Target: 2-phospho-L-lactate transferase, a bacterial enzyme. MLGMRLVGLENARASEAVLTALDEADGVIFCPSNPFVSIGPILALPGVRERVAQTPTIAISPIIGGRALKGPAAKMMAEQGLEVSALGVAQHYAGLVDGFVLDEADVRLEEAVRALGMASLVTDSVMHNAADRKRLATEILSFMKTQWA

Starting binder, an antibody Fv with each chain numbered sequentially: VH: DVQLQESGPSLVKPSQTLSLTCSVTGDSIRRHQWSWIRKFPGNRLEYMGYVQNERTINYNPSLKSRISITRDTSKNQYYLDLNSVTTEDTATYYCANIGRDYWGQGTLVTVSA VL: DIVLTQSPATLSVTPGNSVSLSCRASQSVLTALHWYQQKSHESPRLLIKAASQRLSGIPSRFSGSGSGTDFTLSINSVETEDFGMYFCQQALETPYTFGGGTKLEIK

Folding the sequences together gives this model.
């Protein structure tokens, strides 16, 4: 199983190569980026959302313990009437993503995320350094193989 | 386009096992959580449980001693077994993927002597 | 179990009028509350997810509101195709539960 990582602003223009890669990918990983200013615009590019919907996809919550680690995601969720929590992010992605990564601080939300039809992974999702990023990526790839391979 | 279709007996005698099959086309059952839901006479809906894979299964506690939900990925099917049925189990049974709003047409199962 | 109480049980309406359907939870379900429509001899259809998020293809005359324990489905200018059963469902914790339904019928 191979995952394709969505990169926020760097992925602002879908090329034919990106669409082809999505067609060939074994999986897609949404980074813990802002759903509205980072992930949303990428999904809005022609052909991208449809391909993501056809590919096993897992998203990492950008909200931990009711707070965004960076940026205005929590405020934007409140302004749109969304639950300001990891559950609210999962609800936003319902119908598109197949799995959701929760931080350990949000373990009580795991069953509600599963109720959206998603597989759940609870782990330390805070990335302080490159080692954390590698550990988290390794865990997610292993989880995807176990769930969808 | 994804389609779900229930199949199985329409009449089951009390104390027997009710066994239903959901056949899925248009998508792989490996990817999603697949549910059974039933609707009783009088329009009461009950969520019975789901299967995601062999290690991730959830059952309604009211049914836990009687219910089994399994899958066969080679046939792209998943199954409901409900043991020791009574007339109270008479209902229309749906297979479903709730998160993606996929539903079968439903199958009425009557439990009677 | 979280009990969902829907009211009224039956709602008779002349097409063109607006209605509101109530769902009250026995404890907070946050925004993990969904609304389904079911017409005679059909499968349920999801209208509103997460209390207020209308699904693609659902007419804009449908809207949902509420959080916690009190939720409302509103239908502005009811059309003849809207008659049928409406159910709320909580998805916060197992066992997931449904309300008893509201029957929307022609007056």
């Amino acid at each position: 199983m191979l995952g394709m990582r969505l990169v926020g602003l760097e992925n602002a223009r879908a090329s034919e190569a990106v669409l082809t890669a999505l067609d060939e990918a074994d999986g897609v990983i949404f980074c813990p980026s802002n759903p509205f200013v980072s992930i949303g615009p990428i999904l809005a590019l022609p052909g991208v959302r449809e391909r993501v919907a056809q590919t096993p996809t897992i998203a990492i919550s950008p909200i931990i313990g009711g707070r965004a680690l960076k940026g205005p995601a929590a405020k934007m969720m409140a302004e749109q009437g969304l639950e300001v929590s990891a559950l609210g992010v999962a609800q936003h992605y319902a119908g598109l993503v197949d799995g959701f990564v929760l931080d350990e601080a949000d373990v009580r939300l795991e069953e509600a995320v599963r109720a959206l039809g998603m597989a759940s992974l609870v782990t330390d999702s805070v990335m302080h350094n490159a080692a954390d990023r590698k550990r988290l990526a390794t865990e997610i790839l292993s989880f995807m193989k176990t769930q969808w391979a | 386009d994804v389609q779900l279709q229930e199949s199985g007996p329409s009449l089951v005698k009390p104390s027997q096992t009710l066994s239903l099959t959901c056949s899925v086309t248009g998508d792989s059952i490996r990817r999603h959580q697949w549910s059974w839901i039933r609707k009783f006479p009088g329009n009461r809906l009950e969520y019975m449980g789901y299967v995601q894979n062999e290690r991730t299964i959830n059952y309604n506690p009211s049914l836990k001693s009687r219910i089994s939900i399994t899958r066969d990925t080679s046939k792209n099917q998943y199954y409901l077994d409900l043991n020791s049925v009574t007339t109270e189990d008479t209902a229309t049974y749906y297979c479903a993927n709730i998160g993606r709003d996929y539903w079968g047409q439903g199958t009425l199962v009557t439990v009677s002597a | 179990d979280i009990v969902l109480t829907q009211s009224p049980a039956t709602l008779s309406v002349t097409p063109g009028n607006s209605v509101s359907l109530s769902c009250r939870a026995s404890q907070s379900v946050l925004t993990a509350l969904h609304w389904y429509q079911q017409k005679s001899h059909e499968s349920p259809r999801l209208l509103i997810k997460a209390a207020s998020q209308r699904l693609s293809g659902i007419p804009s005359r449908f809207s949902g509101s509420g959080s916690g324990t009190d939720f409302t489905l509103s239908i502005n200018s009811v059309e003849t195709e809207d008659f049928g059963m409406y159910f709320c469902q909580q998805a916060l914790e197992t066992p997931y539960t449904f309300g008893g339904g509201t029957k929307l019928e022609i007056k």

Structures and outcomes here are all computed, not measured: each effect is called from how a structure prediction model rates the interface, with no laboratory test behind it.

## Variant 1: H:32 and H:100

This variant combines H to F at position H:32 with R to Y at position H:100. It scores above the starting design and becomes the parent. In the start, H:H32 in CDR-H1 hydrogen-bonds to D98 (residues without a prefix are the target's). H:R100 in CDR-H3 forms a salt bridge with D98, packs on G95 and hydrogen-bonds to the backbone of G95 and L96. Neither new side chain holds a steady contact with the target.

The gains lie elsewhere: H:R30 now packs on W148, H:R31 packs on D98, and H:Y50 hydrogen-bonds to E111. H:R31 also gives up two hydrogen bonds, and H:Q33 no longer packs on G117. One possible reading is that H:R31 alone satisfies D98 well enough, but the two swaps arrive together and neither can be credited separately.

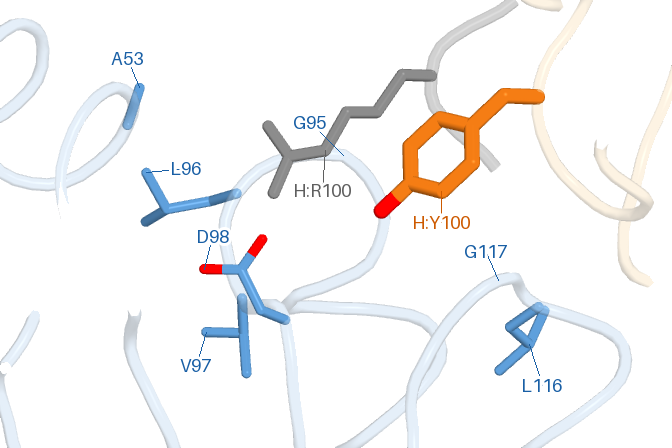
R to Y at position H:100, with the old side chain in gray, the new one in orange and target residues including G95, L96 and D98 in blue. Only one of the repeated predictions is pictured each time, with dashes for its possible hydrogen bonds; the text follows the consensus of the predictions, so the two can differ.

## Variant 2: H:31, L:91 and L:96

Three swaps are made here: R to F at position H:31, A to Y at position L:91, and Y to L at position L:96. The variant underperforms its parent in silico, so none is kept. H:R31 in CDR-H1 had a salt bridge with D98 and a hydrogen bond to the backbone of A53; H:F31 packs on W148 instead. In CDR-L3, L:Y96 had packed on E111 and A115 and hydrogen-bonded to E111, whereas L:L96 finds no lasting partner.

L:Y91 does better than the small alanine it replaces, packing on A112, A115 and L116 and hydrogen-bonding to Q91. That is not enough to lift the whole. A likely factor is that phenylalanine, being uncharged, cannot pair with acidic D98, though the three swaps are not separated.

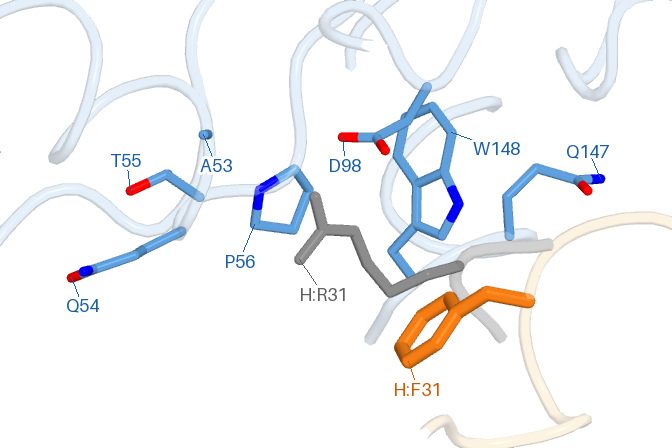
R to F at position H:31, shown with target residues including A53, D98 and W148.

## Variant 3: L:91

A single swap, A to K at position L:91, is a far poorer predicted binder than the parent, which stays in place. L:A91 sits in CDR-L3 and only grazes E111, A112 and A115. The model finds no reliable placement for the lysine, so there are no new contacts to interpret. Lysine is much longer than alanine and carries a charge; in this setting the site may not accommodate it.

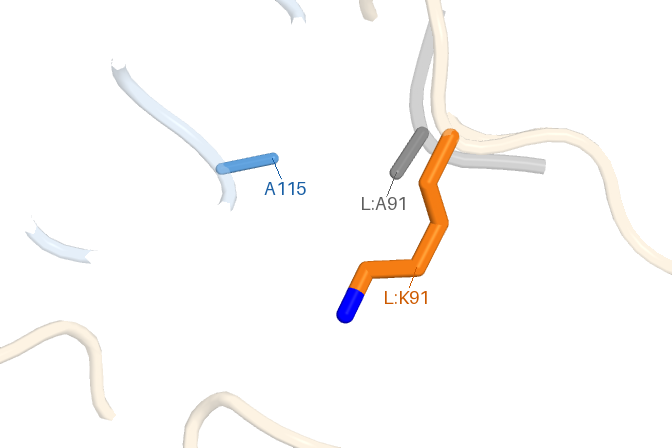
A to K at position L:91, shown with target A115.

## Variant 4: H:100

The swap is Y to F at position H:100, in CDR-H3. It is predicted to boost binding, and H:F100 goes into the parent. The tyrosine had no steady partner on the target; the phenylalanine packs on A115. In exchange, its neighbor H:I98 stops packing on that same alanine.

The two side chains differ only by a hydroxyl group. Losing that polar group plausibly suits a contact with nonpolar A115, although the lost H:I98 contact means the net gain in packing is modest.

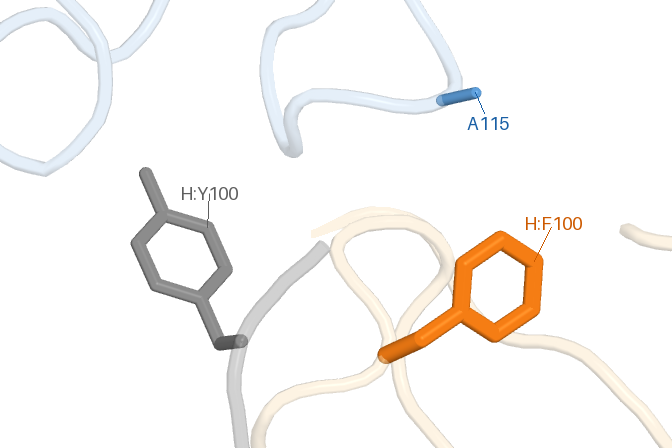
Y to F at position H:100 beside target A115, with the old binder laid onto the new pose.

## Variant 5: L:91

A to K at position L:91 is tried again, now beside H:F100. It scores far below the parent and is not carried forward. The alanine's faint contacts with E111, A112 and A115 are again replaced by a lysine that the model cannot place with confidence. Changing H:100 from tyrosine to phenylalanine has therefore not made room for it, and the same inference about lysine's length and charge still fits.

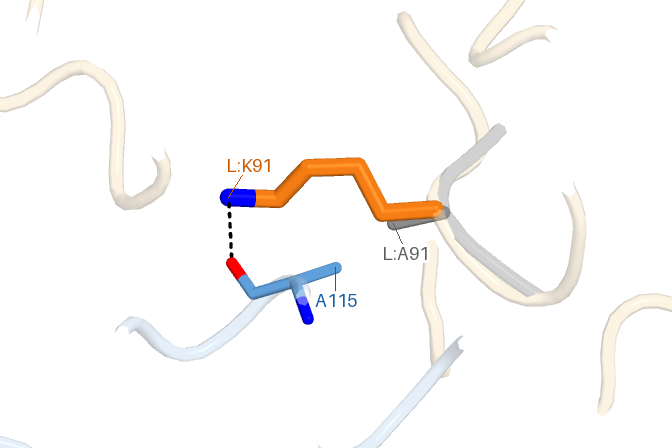
A to K at position L:91 in the parent carrying H:F100, shown with target A115.

## Variant 6: L:91 and L:96

Here A to K at position L:91 is paired with Y to Q at position L:96. The pair scores far below the parent, and both positions revert. L:Y96 had packed on E111 and A115 and hydrogen-bonded to the backbone of E111. Neither the lysine nor the glutamine settles into a dependable position.

Glutamine is polar but lacks tyrosine's aromatic ring, so some packing may be lost. Still, L:K91 fares just as badly with L:Y96 intact, and this variant cannot show what L:Q96 does alone.

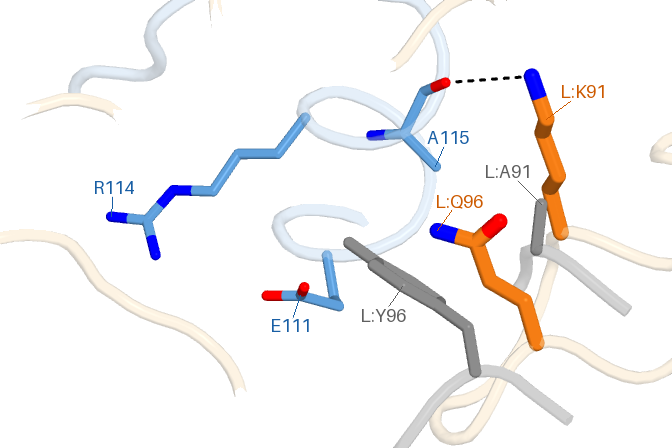
A to K at position L:91 and Y to Q at position L:96, shown with target E111, R114 and A115.

## Variant 7: L:49

The swap is K to I at position L:49, a framework residue next to the binding loops. It outperforms the parent in silico, and L:I49 is carried forward. The lysine had packed on L116 and hydrogen-bonded to its backbone. The isoleucine makes only passing contact with A94 and L116.

On contacts alone this looks like a loss, so they do not explain the result. What can be said is that the hydrogen bond from L:K49 is dispensable in the prediction, and that an uncharged side chain is accepted here.

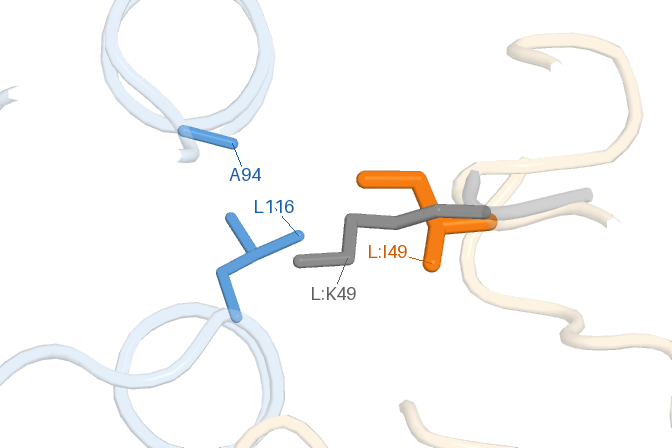
K to I at position L:49, shown with target A94 and L116.

## Variant 8: H:30, H:50 and L:94

This variant carries R to Y at position H:30, Y to W at position H:50 and T to I at position L:94. It is a far poorer predicted binder, and the parent is unchanged. H:R30 in CDR-H1 had hydrogen-bonded to the backbone of T146, while its own backbone bonded to W148. H:Y50 in CDR-H2 had packed on and hydrogen-bonded to both E111 and R114, and L:T94 in CDR-L3 had packed on E111.

None of the three replacements is placed with confidence. Tryptophan is bulkier than tyrosine and may not fit the same space, but with three swaps at once the fault cannot be assigned.

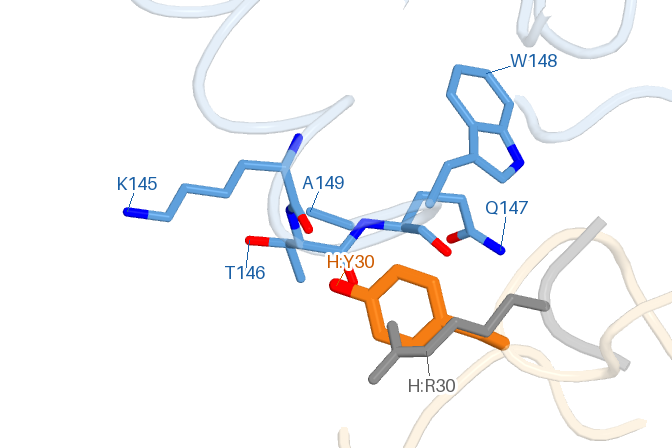
R to Y at position H:30, shown with target residues including T146, W148 and A149, the variant laid onto the parent's pose.

## Variant 9: H:100, L:91 and L:96

Three swaps come together: F to R at position H:100, A to K at position L:91, and Y to Q at position L:96. The combination scores above the parent, and all three are carried forward. H:F100 had packed on A115. H:R100, the residue found in the starting design, forms a salt bridge with D98, packs on G95 and hydrogen-bonds to the backbone of A53, G95 and L96.

This time L:K91 is placed, packing on A115 and hydrogen-bonding to its backbone, and L:Q96 packs on A115 too. H:R31 gains contacts with Q54 and T55, while H:R30 loses its hydrogen bonds at T146 and W148. The pairing of a positive arginine with negative D98 probably helps. The same two light-chain swaps did badly when H:F100 and L:K49 were present; both have since changed, so which one matters is unresolved.

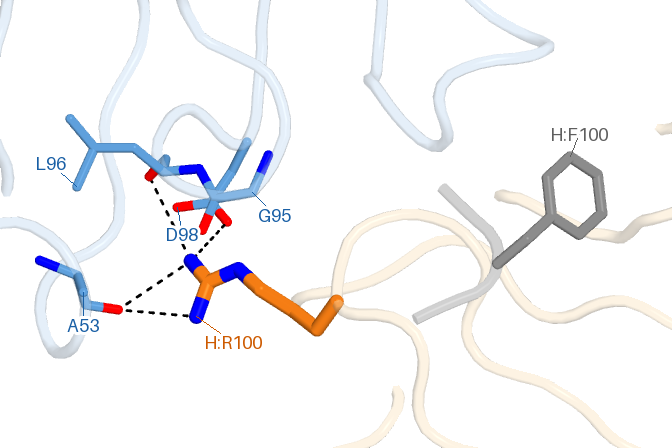
F to R at position H:100, shown with target A53, G95, L96 and D98, the old binder laid onto the new pose.

## Variant 10: H:30, H:50 and H:56

The swaps are R to V at position H:30, Y to E at position H:50 and T to Q at position H:56. Together they are predicted to diminish binding severely, and the parent stands. H:R30 had hydrogen-bonded to the backbone of A149; H:V30 merely brushes Q147 and W148. H:Y50 and H:T56, both in CDR-H2, had packed on R114. H:E50 has no steady partner, and H:Q56 lies only lightly against Q147.

H:Q52 gains a hydrogen bond to Q147, but H:R31 stops packing on T55 and P56, and H:R100 loses its bond to the backbone of A53. Valine cannot replace arginine's hydrogen bond, which may be part of the cost; the three effects are not separable.

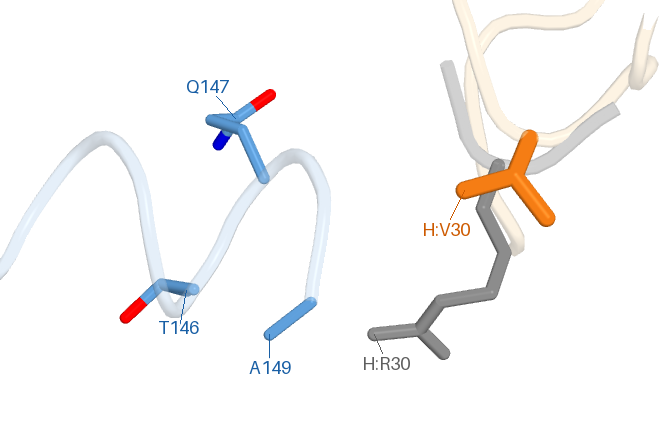
R to V at position H:30, shown with target T146, Q147 and A149.

## Variant 11: H:50

Y to K at position H:50 is tested alone. It scores far below the parent, so the tyrosine remains. H:Y50 packs on R114, and the model gives no trustworthy position for the lysine. Lysine lacks the aromatic ring and brings a positive charge close to another one. Repulsion alone would not account for this position, since the variant with negative H:E50 also does badly; loss of the ring is common to both.

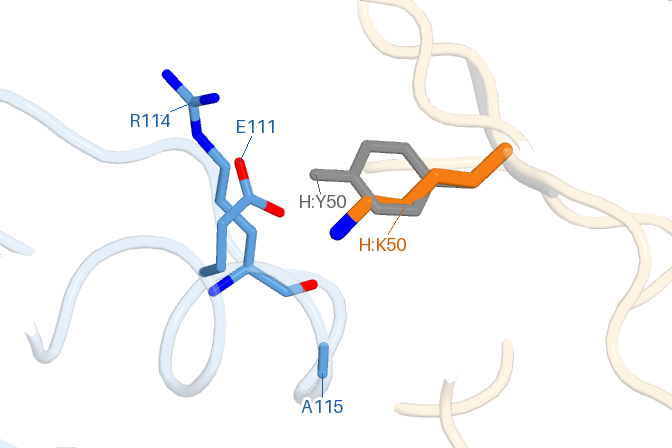
Y to K at position H:50, shown with target E111, R114 and A115, the variant laid onto the parent's pose.

## Variant 12: H:58

N to M at position H:58, in CDR-H2, scores level with the parent, and the asparagine is kept. H:N58 only skims E111, and H:M58 has no steady contact at all. Elsewhere, L:K91 loses its hydrogen bond to the backbone of A115. A residue that contributes so little contact can plausibly be exchanged without much effect, even for a nonpolar one.

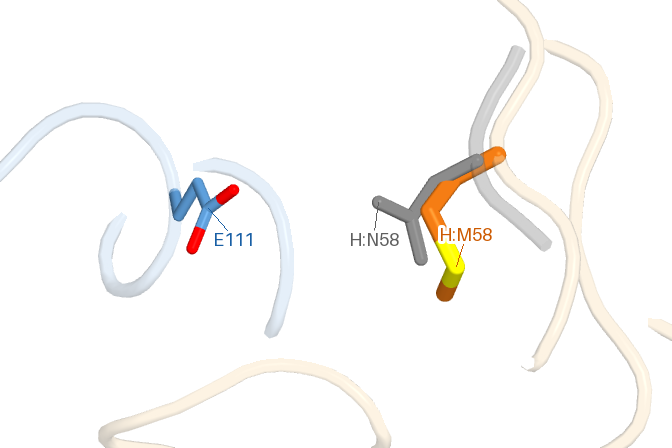
N to M at position H:58, shown with target E111.

## Variant 13: H:56 and L:53

This variant joins T to A at position H:56 with Q to R at position L:53. It is neither a better nor a poorer predicted binder, and the parent is retained. H:T56 had packed on R114, a contact that H:A56 does not replace. In CDR-L2, L:Q53 had packed on L82; L:R53 instead hydrogen-bonds to the backbone of Q91, H92 and A94.

The new arginine also sits near R49, which has the same charge. That repulsion may offset the added hydrogen bonds, though the loss at H:56 could contribute as well.

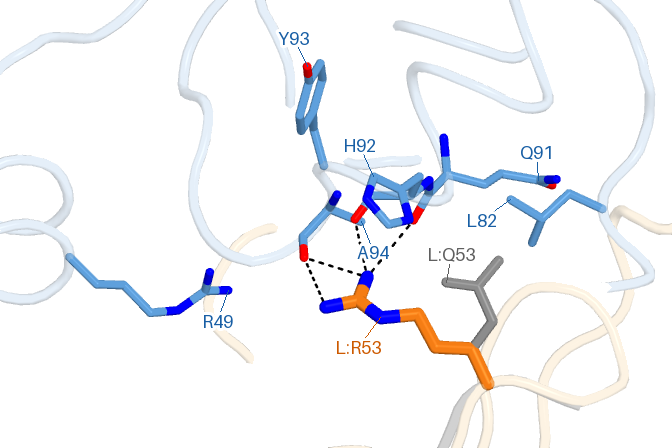
Q to R at position L:53, shown with target residues including R49, L82, Q91 and A94.

## Variant 14: H:99

G to L at position H:99, in CDR-H3, is a far poorer predicted binder. The parent keeps its glycine, which lies lightly against G95, L116 and G117. The leucine has no dependable placement. Glycine has no side chain, so the likeliest problem is bulk: leucine needs space that this close approach may not offer.

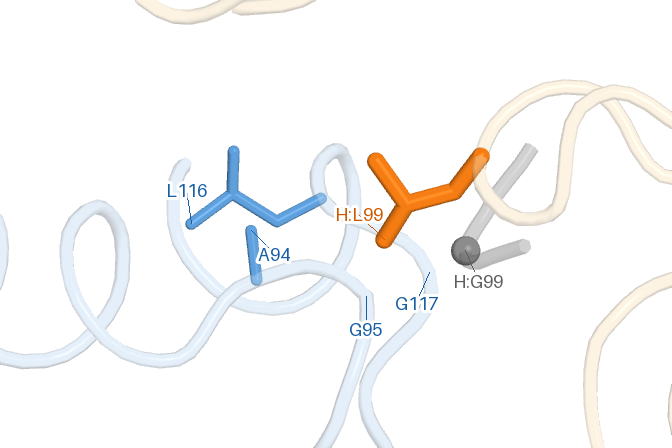
G to L at position H:99, shown with target A94, G95, L116 and G117.

## Variant 15: L:32

The swap is A to I at position L:32, in CDR-L1. It underperforms the parent by a wide margin in silico and is dropped. L:A32 touches L87 and Q91 only slightly, and the isoleucine is not placed reliably. Both residues are nonpolar, so the increase in size is the more plausible cause.

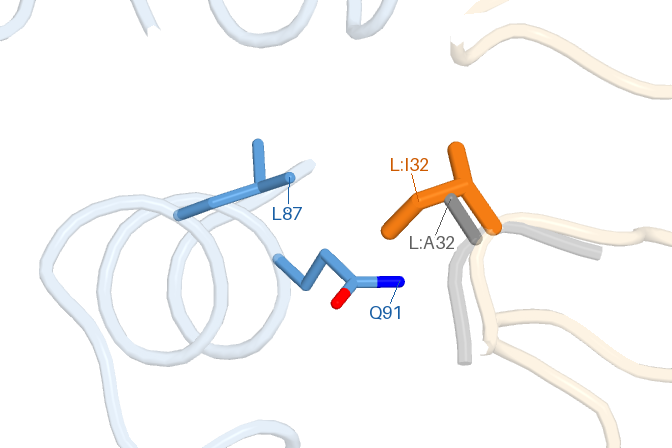
A to I at position L:32, shown with target L87 and Q91.

## Variant 16: L:91

K to D at position L:91 reverses the charge of the lysine now in the parent. It scores far below the parent, and L:K91 stays. The lysine packs on A115 and hydrogen-bonds to its backbone; the aspartate has no confident position. Aspartate is shorter and negatively charged, and acidic E111 is nearby, so repulsion may contribute.

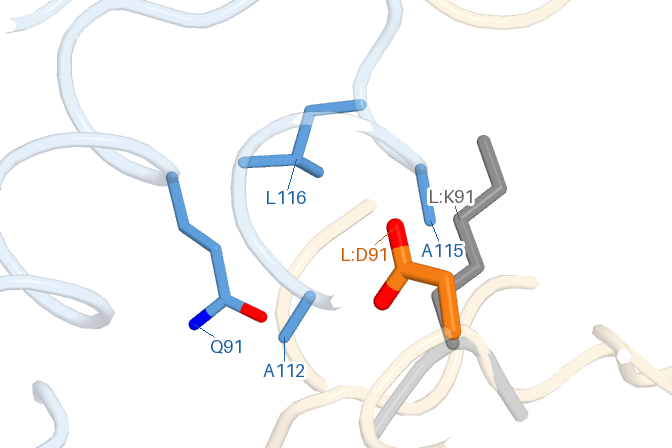
K to D at position L:91, shown with target Q91, A112, A115 and L116, the variant laid onto the parent's pose.

## Overall best

Variant 9 is the best design overall and scores far above the start. It differs from the start by H:F32, L:I49, L:K91 and L:Q96, with H:100 back to arginine: VH: DVQLQESGPSLVKPSQTLSLTCSVTGDSIRRFQWSWIRKFPGNRLEYMGYVQNERTINYNPSLKSRISITRDTSKNQYYLDLNSVTTEDTATYYCANIGRDYWGQGTLVTVSA VL: DIVLTQSPATLSVTPGNSVSLSCRASQSVLTALHWYQQKSHESPRLLIIAASQRLSGIPSRFSGSGSGTDFTLSINSVETEDFGMYFCQQKLETPQTFGGGTKLEIK

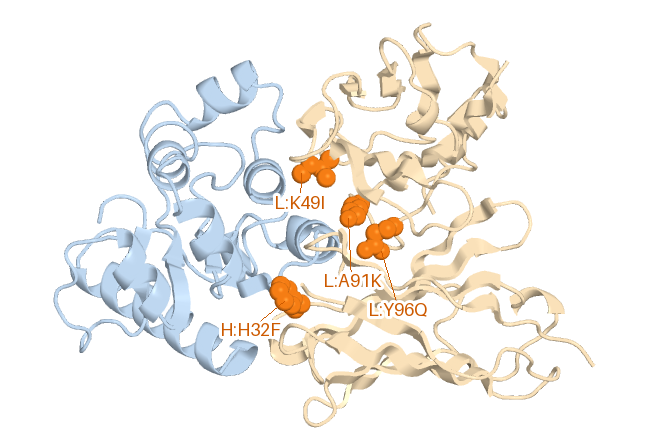
The whole final complex, with the target in pale blue, the binder in pale orange and the side chains that differ from the start as orange spheres.

## What this target wants from a binder

The predictions favor positive side chains facing D98. In the best design, H:R31 and H:R100 both form salt bridges with it and hydrogen-bond to nearby backbone. Phenylalanine at H:31 belongs to a poorer variant, though two other swaps accompany it. H:100 is less strict: tyrosine, phenylalanine and arginine each appear in a variant that improves on its parent, and only the step from tyrosine to phenylalanine is tested alone.

Around R114, they favor tyrosine at H:50. Lysine alone is strongly disfavored, and tryptophan and glutamate appear only in multi-swap variants that also score far lower. H:R30 likewise looks worth keeping, but its replacements are never tested alone.

Near A115, the light chain's needs depend on context. Lysine at L:91 fails repeatedly beside L:K49, yet is accepted with L:I49, H:R100 and L:Q96; once there, aspartate is a poor substitute. An uncharged isoleucine at L:49 is favored on its own evidence.

Where the chains pass close to the target, small residues are preferred: glycine at H:99 and alanine at L:32, with bulkier leucine and isoleucine best avoided. H:N58 appears tolerant, and the paired swaps at H:56 and L:53 bring no net predicted gain.